# An antibody Fv against a fungal TUDOR domain protein

The starting design lay across a helix and neighboring loop of the hypervirulence associated TUDOR domain-containing protein from Aureobasidium. All structures and binding outcomes here were computed, not measured.

Target: MPLVIPGMQSNGGDDKTSKWMDQLMGKKLGESNDNVTFAKKDLPQQHRVVKGDSMMTMDHNPDRLNIHVGDDGTVHKVTHG

Starting Fv: VH: EVQLVESGGGLVQPGGSLRLSCAASGFTLSDSFIHWVRQAPGKGLEWVAYIRPSLKAISYADSVKGRFTISADTSKNTAYLQMNSLRAEDTAVYYCARPGVRTGVAFAYWGQGTLVTVSS VL: DIQMTQSPSSLSASVGDRVTITCRASQSSDNHFAWYQQKPGKAPKLLIYSATTLQSGVPSRFSGSRSGTDFTLTISSLQPEDFATYYCQQASSKSNTFGQGTKVEIK

Folding the sequences together gives this model.
């Protein structure tokens, strides 16, 4: 697949992933919404948090938001599946 | 493409009021943090306020708290900074800015700025 | 609020020099830290985000590093277009703080 800069070249297709990237990338998940934190209560019902090198399950759910966090808890990747 | 365009700057007397606009295009404003950052002539950058409209997250720098109000009109894709009780030290170029998708809290997009002059 | 101490306030350098600019934060905010370049009459331009990550389109002679609350911007070989003022920025939940700026001038 060609490399695409998220949020800058989206023309549909993955619009829901791009909108979540805009909200989550570089933030931590927490109890409130502020400059550095996204409140967990505002996540969609179908989501999961993937930490570090953890392997995801092999199941595929195209509506599930996968939120990848690094060792410091910062979101660095957002996908659906 | 993402663009931010400030307007509404001008000359105002101390104690006066002024409303700045930040018109956004290329993204849905309510889905992003929008910040105001100012720069007094010959001086450094000073953060002023942010808003995240859909999440109702707002914050102000102590230097403007109680005098400035940040807001947004999602139907116009525009953020506003209402500035009341203006002082000479509020004289600055006012930028609106937003984080990039992958830059976290760092401001990847800036407008051109609008000049506010508060003169006695 | 986080206080930022940026140094030096100005420096003179020649093309080809290695230039180092430092910001010290009064407290940690993980990697919520950025560097900006600003030329006269222009808006700031993002150089480095997340303390060490180079922004797209920024030349590789720019790099960022971190040791605790000390953050460093390095220009490995100064070019004529690099004469500008540089600002660091750190974010917290309720605010953003910029360093005071470092003006880099041609010697």
């Amino acid at each position: 697949m060609p490399l695409v800069i998220p949020g800058m070249q989206s023309n549909g297709g993955d619009d829901k992933t791009s909108k979540w990237m805009d909200q989550l990338m570089g933030k931590k998940l927490g109890e409130s919404n502020d400059n550095v934190t996204f409140a967990k209560k505002d996540l969609p019902q179908q989501h999961r948090v993937v930490k570090g090198d953890s392997m995801m399950t092999m199941d595929h759910n195209p509506d599930r938001l996968n939120i990848h966090v690094g060792d410091d808890g910062t979101v660095h990747k957002v996908t659906h599946g | 493409e993402v663009q931010l365009v400030e307007s509404g700057g001008g000359l105002v007397q101390p104690g006066g009021s002024l409303r700045l606009s930040c018109a956004a295009s290329g993204f849905t404003l309510s889905d992003s943090f929008i910040h105001w950052v100012r720069q007094a002539p010959g001086k450094g950058l000073e953060w002023v306020a942010y808003i995240r409209p859909s999440l109702k997250a707002i914050s102000y720098a102590d230097s403007v708290k109680g005098r400035f109000t940040i807001s947004a009109d999602t139907s116009k894709n525009t953020a506003y900074l209402q500035m009341n009780s203006l002082r000479a030290e509020d004289t600055a170029v006012y930028y609106c800015a937003r984080p990039g998708v992958r830059t976290g809290v760092a401001f990847a997009y800036w407008g051109q700025g609008t000049l506010v002059t508060v003169s006695s | 609020d986080i206080q930022m101490t940026q140094s030096p306030s100005s420096l003179s350098a020649s093309v080809g020099d290695r230039v180092t600019i430092t910001c010290r934060a009064s407290q940690s905010s993980d990697n919520h830290f950025a560097w900006y370049q600003q030329k006269p009459g222009k808006a700031p331009k993002l150089l480095i985000y997340s303390a060490t990550t180079l922004q797209s389109g920024v030349p590789s002679r720019f790099s960022g590093s971190r040791s605790g609350t000390d953050f460093t911007l390095t220009i490995s070989s100064l070019q004529p277009e690099d004469f500008a003022t540089y600002y660091c920025q750190q974010a917290s939940s309720k605010s953003n703080t910029f360093g005071q700026g470092t003006k880099v001038e041609i010697k």

Numbering runs sequentially along each chain. Binder residues are marked heavy or light; unmarked residues are the target's.

Asn35, in the loop, hydrogen-bonded with heavy Tyr50 and light Ser92, Ser93, Ser95 and Asn96. Along the helix, heavy Val101 met Met21 and heavy Arg52 bonded to Gln23. Light Asp30 formed a salt bridge with Lys28.

## Trial 1: heavy D31Q; light H32N, N96H

Heavy Asp31 grazed the helix, light His32 contacted Val36, and light Asn96 bonded to Asn35. These replacements probably loosened binding. No reliable pose emerged, leaving the cause open.

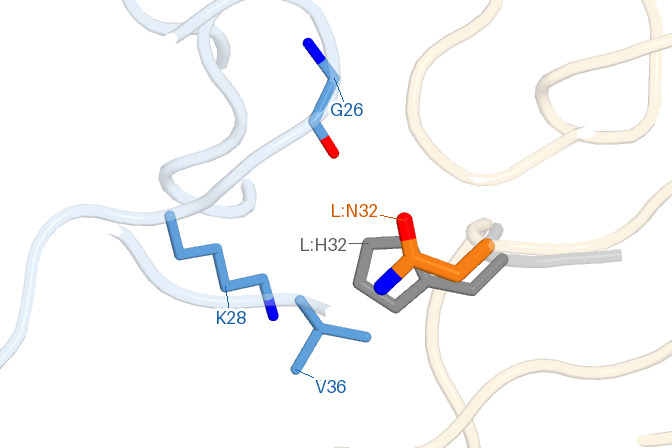
Light H32N near Lys28 and Val36, with old side chain gray, new orange and target blue. The close-ups each come from a single predicted structure, whose polar contacts are dashed; the discussion ignores those that don't recur across predictions.

## Trial 2: heavy T28R, R52S, G104Y, V105L

Heavy Arg52 held Gln23 and heavy Val105 met Val36; the other two barely reached the target. The set was predicted to hurt binding. Placement was uncertain, but serine may have been too short to substitute for arginine.

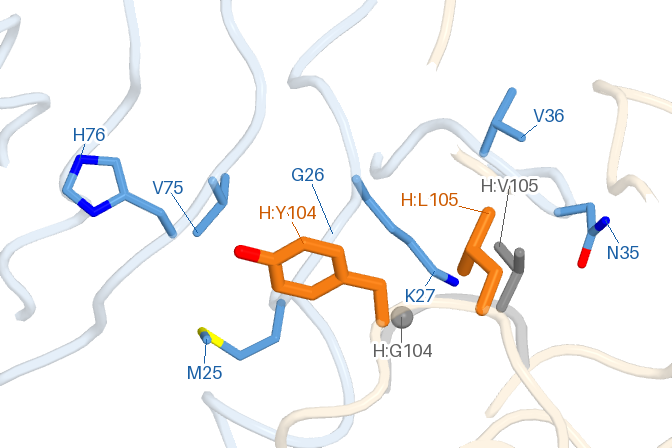
Heavy V105L and G104Y near Met25, Lys27 and Val36.

## Trial 3: heavy L29F, D31S, S32D, V101W

Heavy Val101 rested on Met21, heavy Asp31 skimmed the helix, and the others lacked steady contacts. Predicted affinity increased, and all four were kept. Heavy Asp32 bonded to Gln23, heavy Trp101 covered Met21, and heavy Arg52 gained backbone bonds. Tryptophan's broad ring plausibly suited methionine, though no replacement was isolated.

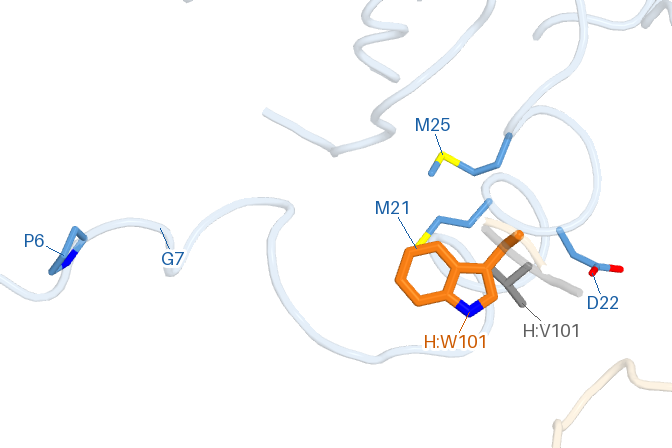
Heavy V101W beside Met21, Asp22 and Met25.

## Trial 4: heavy T28R, R52H, A57Y

Heavy Arg52 bonded to the backbone of Gln23, Asp34 and Thr37, heavy Ala57 touched Asn33, and heavy Thr28 grazed Asp15. This binder was predicted to be far weaker than the best design so far. Its pose was unresolved; histidine probably could not span arginine's partners.

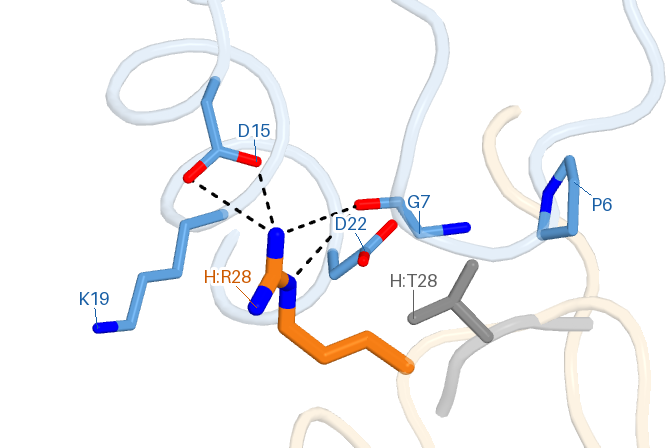
Heavy T28R near Asp15 and Lys19.

## Trial 5: heavy F29L, W101I; light N96S

Heavy Phe29 brushed Asp22, heavy Trp101 covered Met21, and light Asn96 held Asn35. Binding was probably far looser. Without a dependable pose, one can only suspect that smaller side chains weakened both helix and loop contacts.

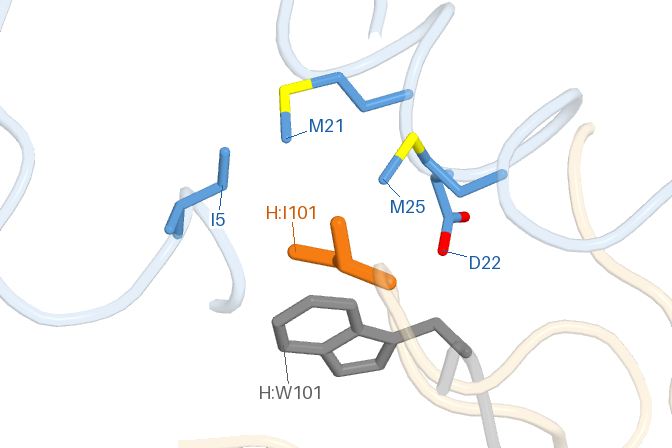
Heavy W101I near Met21 and Met25.

## Trial 6: heavy F27D, F33Q, R102Y

Only heavy Phe33 had steady contacts, against Lys27 and Asn35. The replacements helped predicted binding and were carried forward. Heavy Gln33 hydrogen-bonded to both residues, heavy Tyr102 lay against Pro2 and Met25, and heavy Asp27 stayed clear. An amide among polar partners and a ring against methionine may both have contributed.

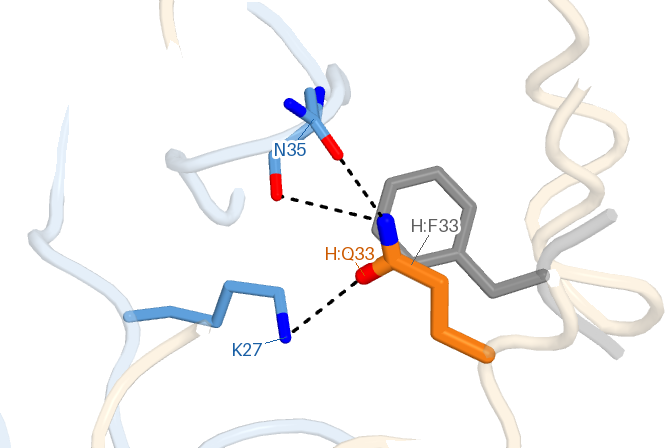
Heavy F33Q beside Lys27 and Asn35.

## Trial 7: heavy L55E; light A91L, N96F

Heavy Leu55 rested on Asn33 and Phe38; light Ala91 grazed Asn35, which light Asn96 bonded. Predicted affinity fell sharply, with no trustworthy pose. Charge beside Phe38 or crowding around Asn35 could have been responsible.

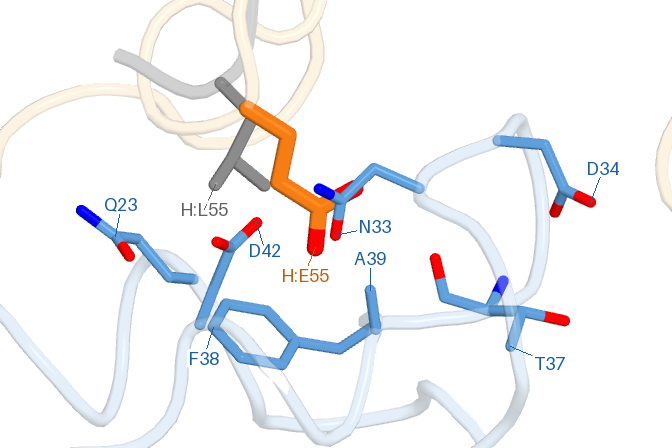
Heavy L55E, overlaid on the earlier pose, near Asn33, Phe38 and Asp42.

## Trial 8: heavy F29L, D32Y, W101I, Y102R

Heavy Phe29 touched Pro6, heavy Asp32 bonded to Asp22's backbone, and heavy Tyr102 met Pro2 and Met25. Heavy Trp101 now spanned Ser18, Met21, Asp22 and Met25, bonding to Asp22. The variant was a weaker predicted binder. Heavy Ile101 kept some packing but no hydrogen bond, and the others largely disengaged, suggesting a poorer hold on the helix.

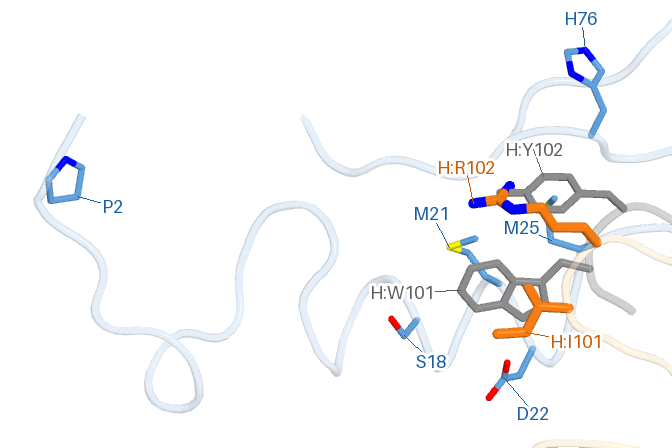
Heavy W101I and Y102R near Met21, Asp22 and Met25.

## Trial 9: heavy D32Y, Q33K, W101I; light H32Y

Heavy Asp32 and Trp101 held the helix, heavy Gln33 linked Lys27 and Asn35, and light His32 touched Val36. Modelled binding was far looser. No pose was convincing, but heavy Lys33 may have repelled Lys27.

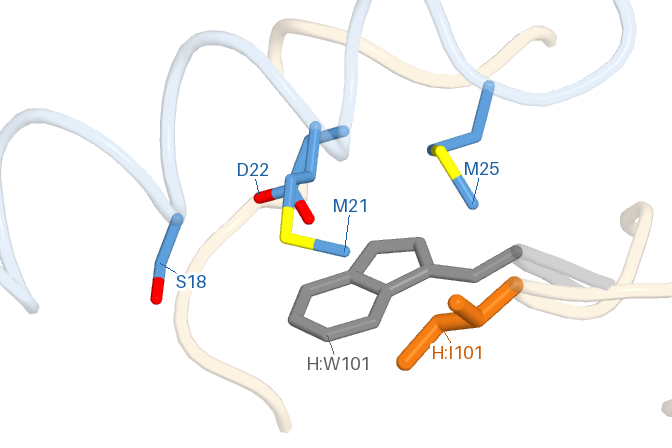
Heavy W101I, overlaid on the earlier pose, near Met21 and Asp22.

## Trial 10: heavy Q33Y, W101Q; light S56M, N96T

Heavy Gln33 and light Asn96 bonded to Asn35, heavy Trp101 covered the helix, and light Ser56 grazed Met1. The combination hurt predicted binding. Heavy Tyr33 and light Thr96 preserved bonds to Asn35. Heavy Gln101 bonded to Ser18 and Asp22 but left both methionines, so hydrogen bonds apparently could not replace nonpolar packing.

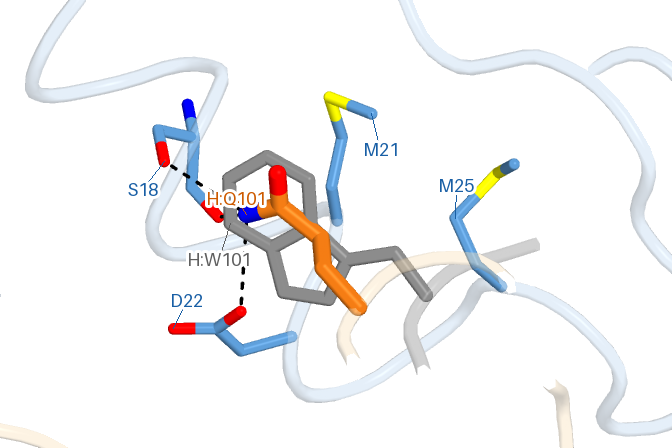
Heavy W101Q near Ser18, Met21 and Asp22.

## Trial 11: heavy H35R, R52S, Y102T

Heavy His35 bordered Asn35, heavy Arg52 tied three backbone sites together, and heavy Tyr102 covered Met25. Expected affinity dropped steeply. The pose was undetermined, though shortening two contacting side chains plausibly mattered.

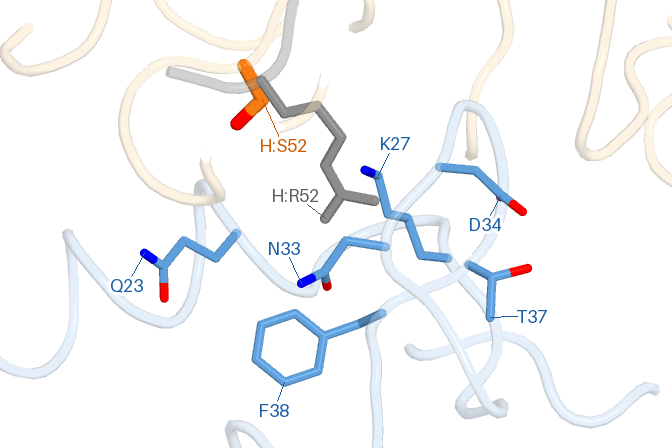
Heavy R52S near Gln23, Asp34 and Thr37.

## Trial 12: heavy D32Y, Q33F, W101V, Y102R

These positions had held Asp22, Lys27, Asn35 and the helix methionines. The resulting binder was predicted to be far weaker. Its pose shifted: heavy Tyr32 bonded to Asp22, but heavy Phe33 only packed, and heavy Val101 and Arg102 scarcely reached the methionines. Several gains were probably undone together.

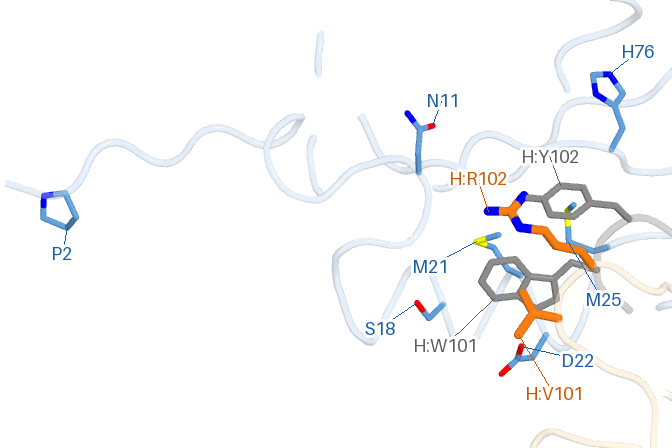
Heavy W101V and Y102R near Met21 and Met25.

## Trial 13: heavy F29L, D32N, Y50H; light N96F

Heavy Phe29 met Pro6, heavy Asp32 held Asp22, and heavy Tyr50 and light Asn96 bonded to Asn35. Binding probably loosened. Heavy Leu29 reached the helix, but heavy Asn32 lost the backbone bond. Heavy His50 bonded to Asn35, while light Phe96 and heavy Gln33 no longer did; that rearrangement may have been costly.

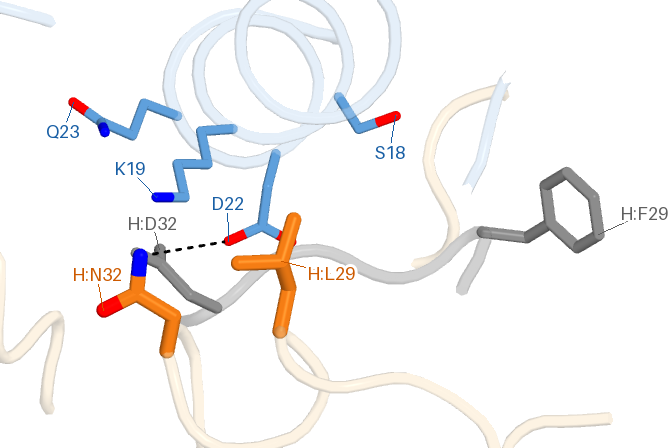
Heavy F29L and D32N near Ser18 and Asp22, with the old binder overlaid on the new pose.

## Trial 14: heavy F29L, H35Y, Y102F; light A91G

Heavy Phe29 touched Pro6, heavy Tyr102 covered Met25, and heavy His35 and light Ala91 flanked Asn35. The set badly hurt predicted binding. With no credible pose, contacts could not explain why.

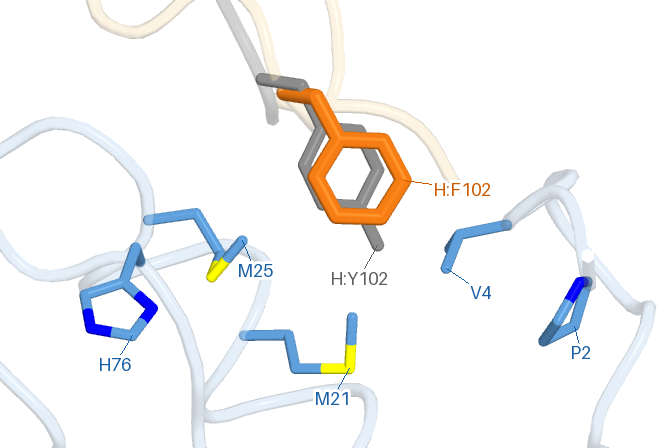
Heavy Y102F near Pro2 and Met25.

## Trial 15: heavy F29Q, D32E, L55I; light S56T

The old residues touched Pro6, Asp22, the Asn33–Phe38 patch and, faintly, Met1, respectively. Predicted affinity stayed about level, and nothing was kept. Heavy Glu32 retained the backbone bond, while contacts with Pro6, Phe38 and Pro2 disappeared, suggesting that these were dispensable.

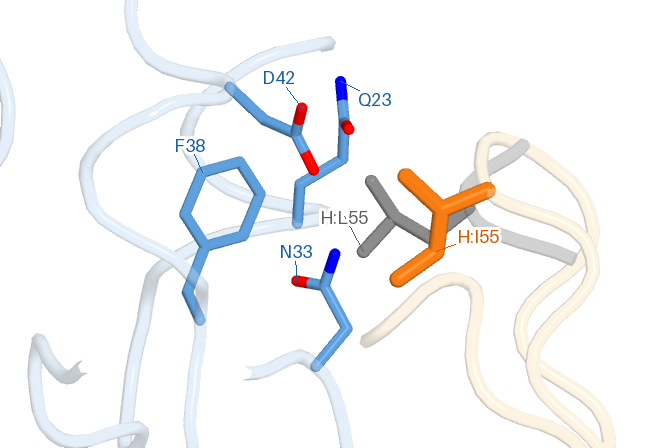
Heavy L55I near Asn33 and Phe38.

## Trial 16: heavy S31F, D32R, L55F, W101V

Heavy Ser31, Asp32 and Trp101 all bonded to Asp22; heavy Leu55 met Asn33 and Phe38. This binder came out weaker in prediction. Heavy Arg32 formed a salt bridge with Asp22 and heavy Phe55 packed more widely, but these apparently did not offset the lost hydrogen bonds and the smaller heavy Val101.

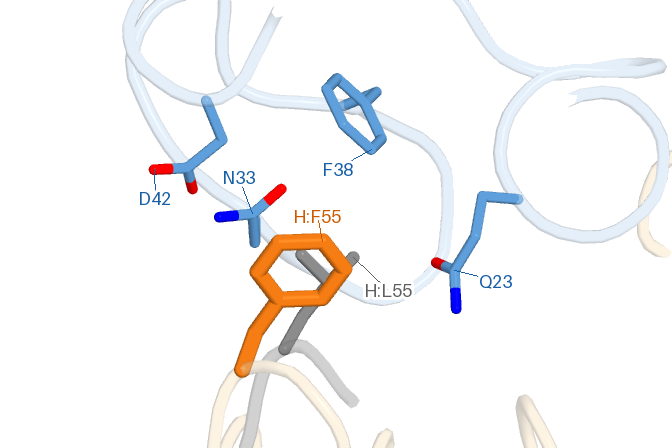
Heavy L55F near Gln23, Phe38 and Asp42.

## Trial 17: heavy F29V; light H32Y, S56G

Heavy Phe29 touched Pro6, light His32 met Val36, and light Ser56 grazed Met1. Binding was probably indistinguishable from the best design so far, which stood. Light Tyr32 added Lys28 packing while both proline contacts vanished; these changes may have been minor or offsetting.

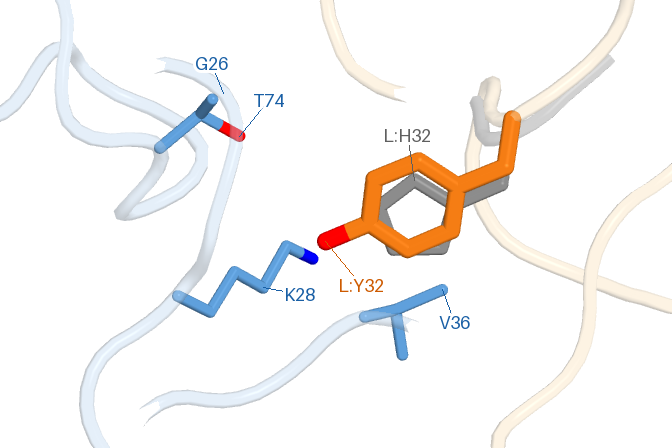
Light H32Y near Lys28 and Val36.

## Trial 18: heavy D27E, S54R, A57L, T103S

Heavy Ser54 bonded to Gln23 and heavy Ala57 touched Asn33; the others had no steady partners. The replacements helped predicted binding and were kept. Heavy Arg54 lay against Gln23, and heavy Leu57 covered Asn33 and Asp34. Longer side chains may have filled out the interface edge.

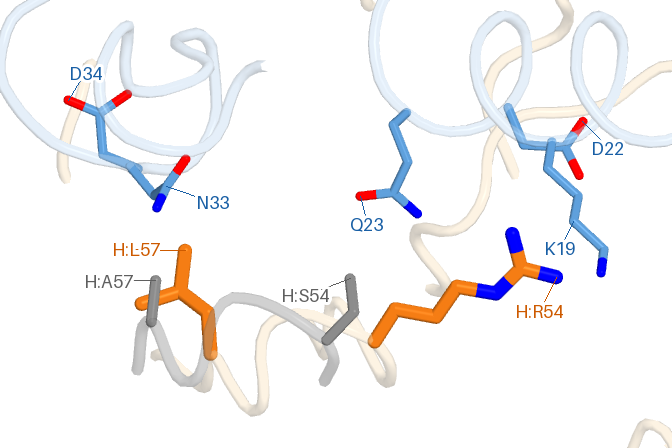
Heavy S54R and A57L near Gln23, Asn33 and Asp34.

## The resulting design

The best design combined trials 3, 6 and 18. It was predicted to bind far better than the start, with a confidently modelled interface.

Final Fv: VH: EVQLVESGGGLVQPGGSLRLSCAASGETFSSDQIHWVRQAPGKGLEWVAYIRPRLKLISYADSVKGRFTISADTSKNTAYLQMNSLRAEDTAVYYCARPGWYSGVAFAYWGQGTLVTVSS VL: DIQMTQSPSSLSASVGDRVTITCRASQSSDNHFAWYQQKPGKAPKLLIYSATTLQSGVPSRFSGSRSGTDFTLTISSLQPEDFATYYCQQASSKSNTFGQGTKVEIK

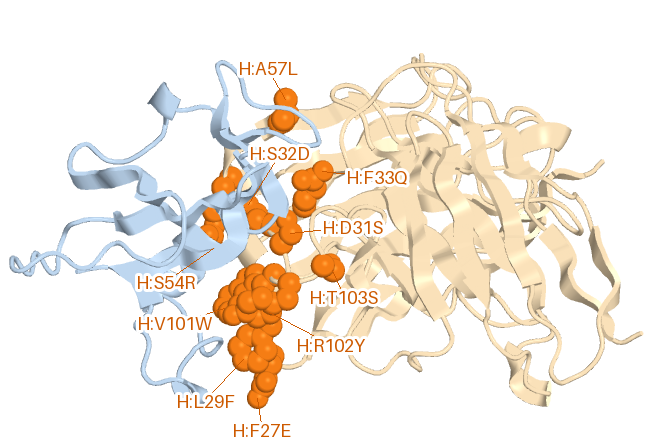
The final complex, target pale blue and binder pale orange, with changed side chains as orange spheres.

## What this target wants

Because replacements came in groups, these preferences remain inferences. Along the helix, the predictions favored heavy Trp101 and Tyr102 over the methionines, and an acidic residue at heavy 32 beside Asp22 and Gln23. Around Asn35 they favored hydrogen bonding from heavy Gln33, heavy Tyr50, light Asn96 and the light CDR3 backbone. Heavy Arg52 bridged helix and loop, flanked by heavy Arg54 and aliphatic side chains at heavy 55 and 57.

Heavy 29, light 32 and light 56 appeared more tolerant. The predictions argued against shrinking heavy 52 or 101, placing lysine at heavy 33 beside Lys27, and crowding Asn35.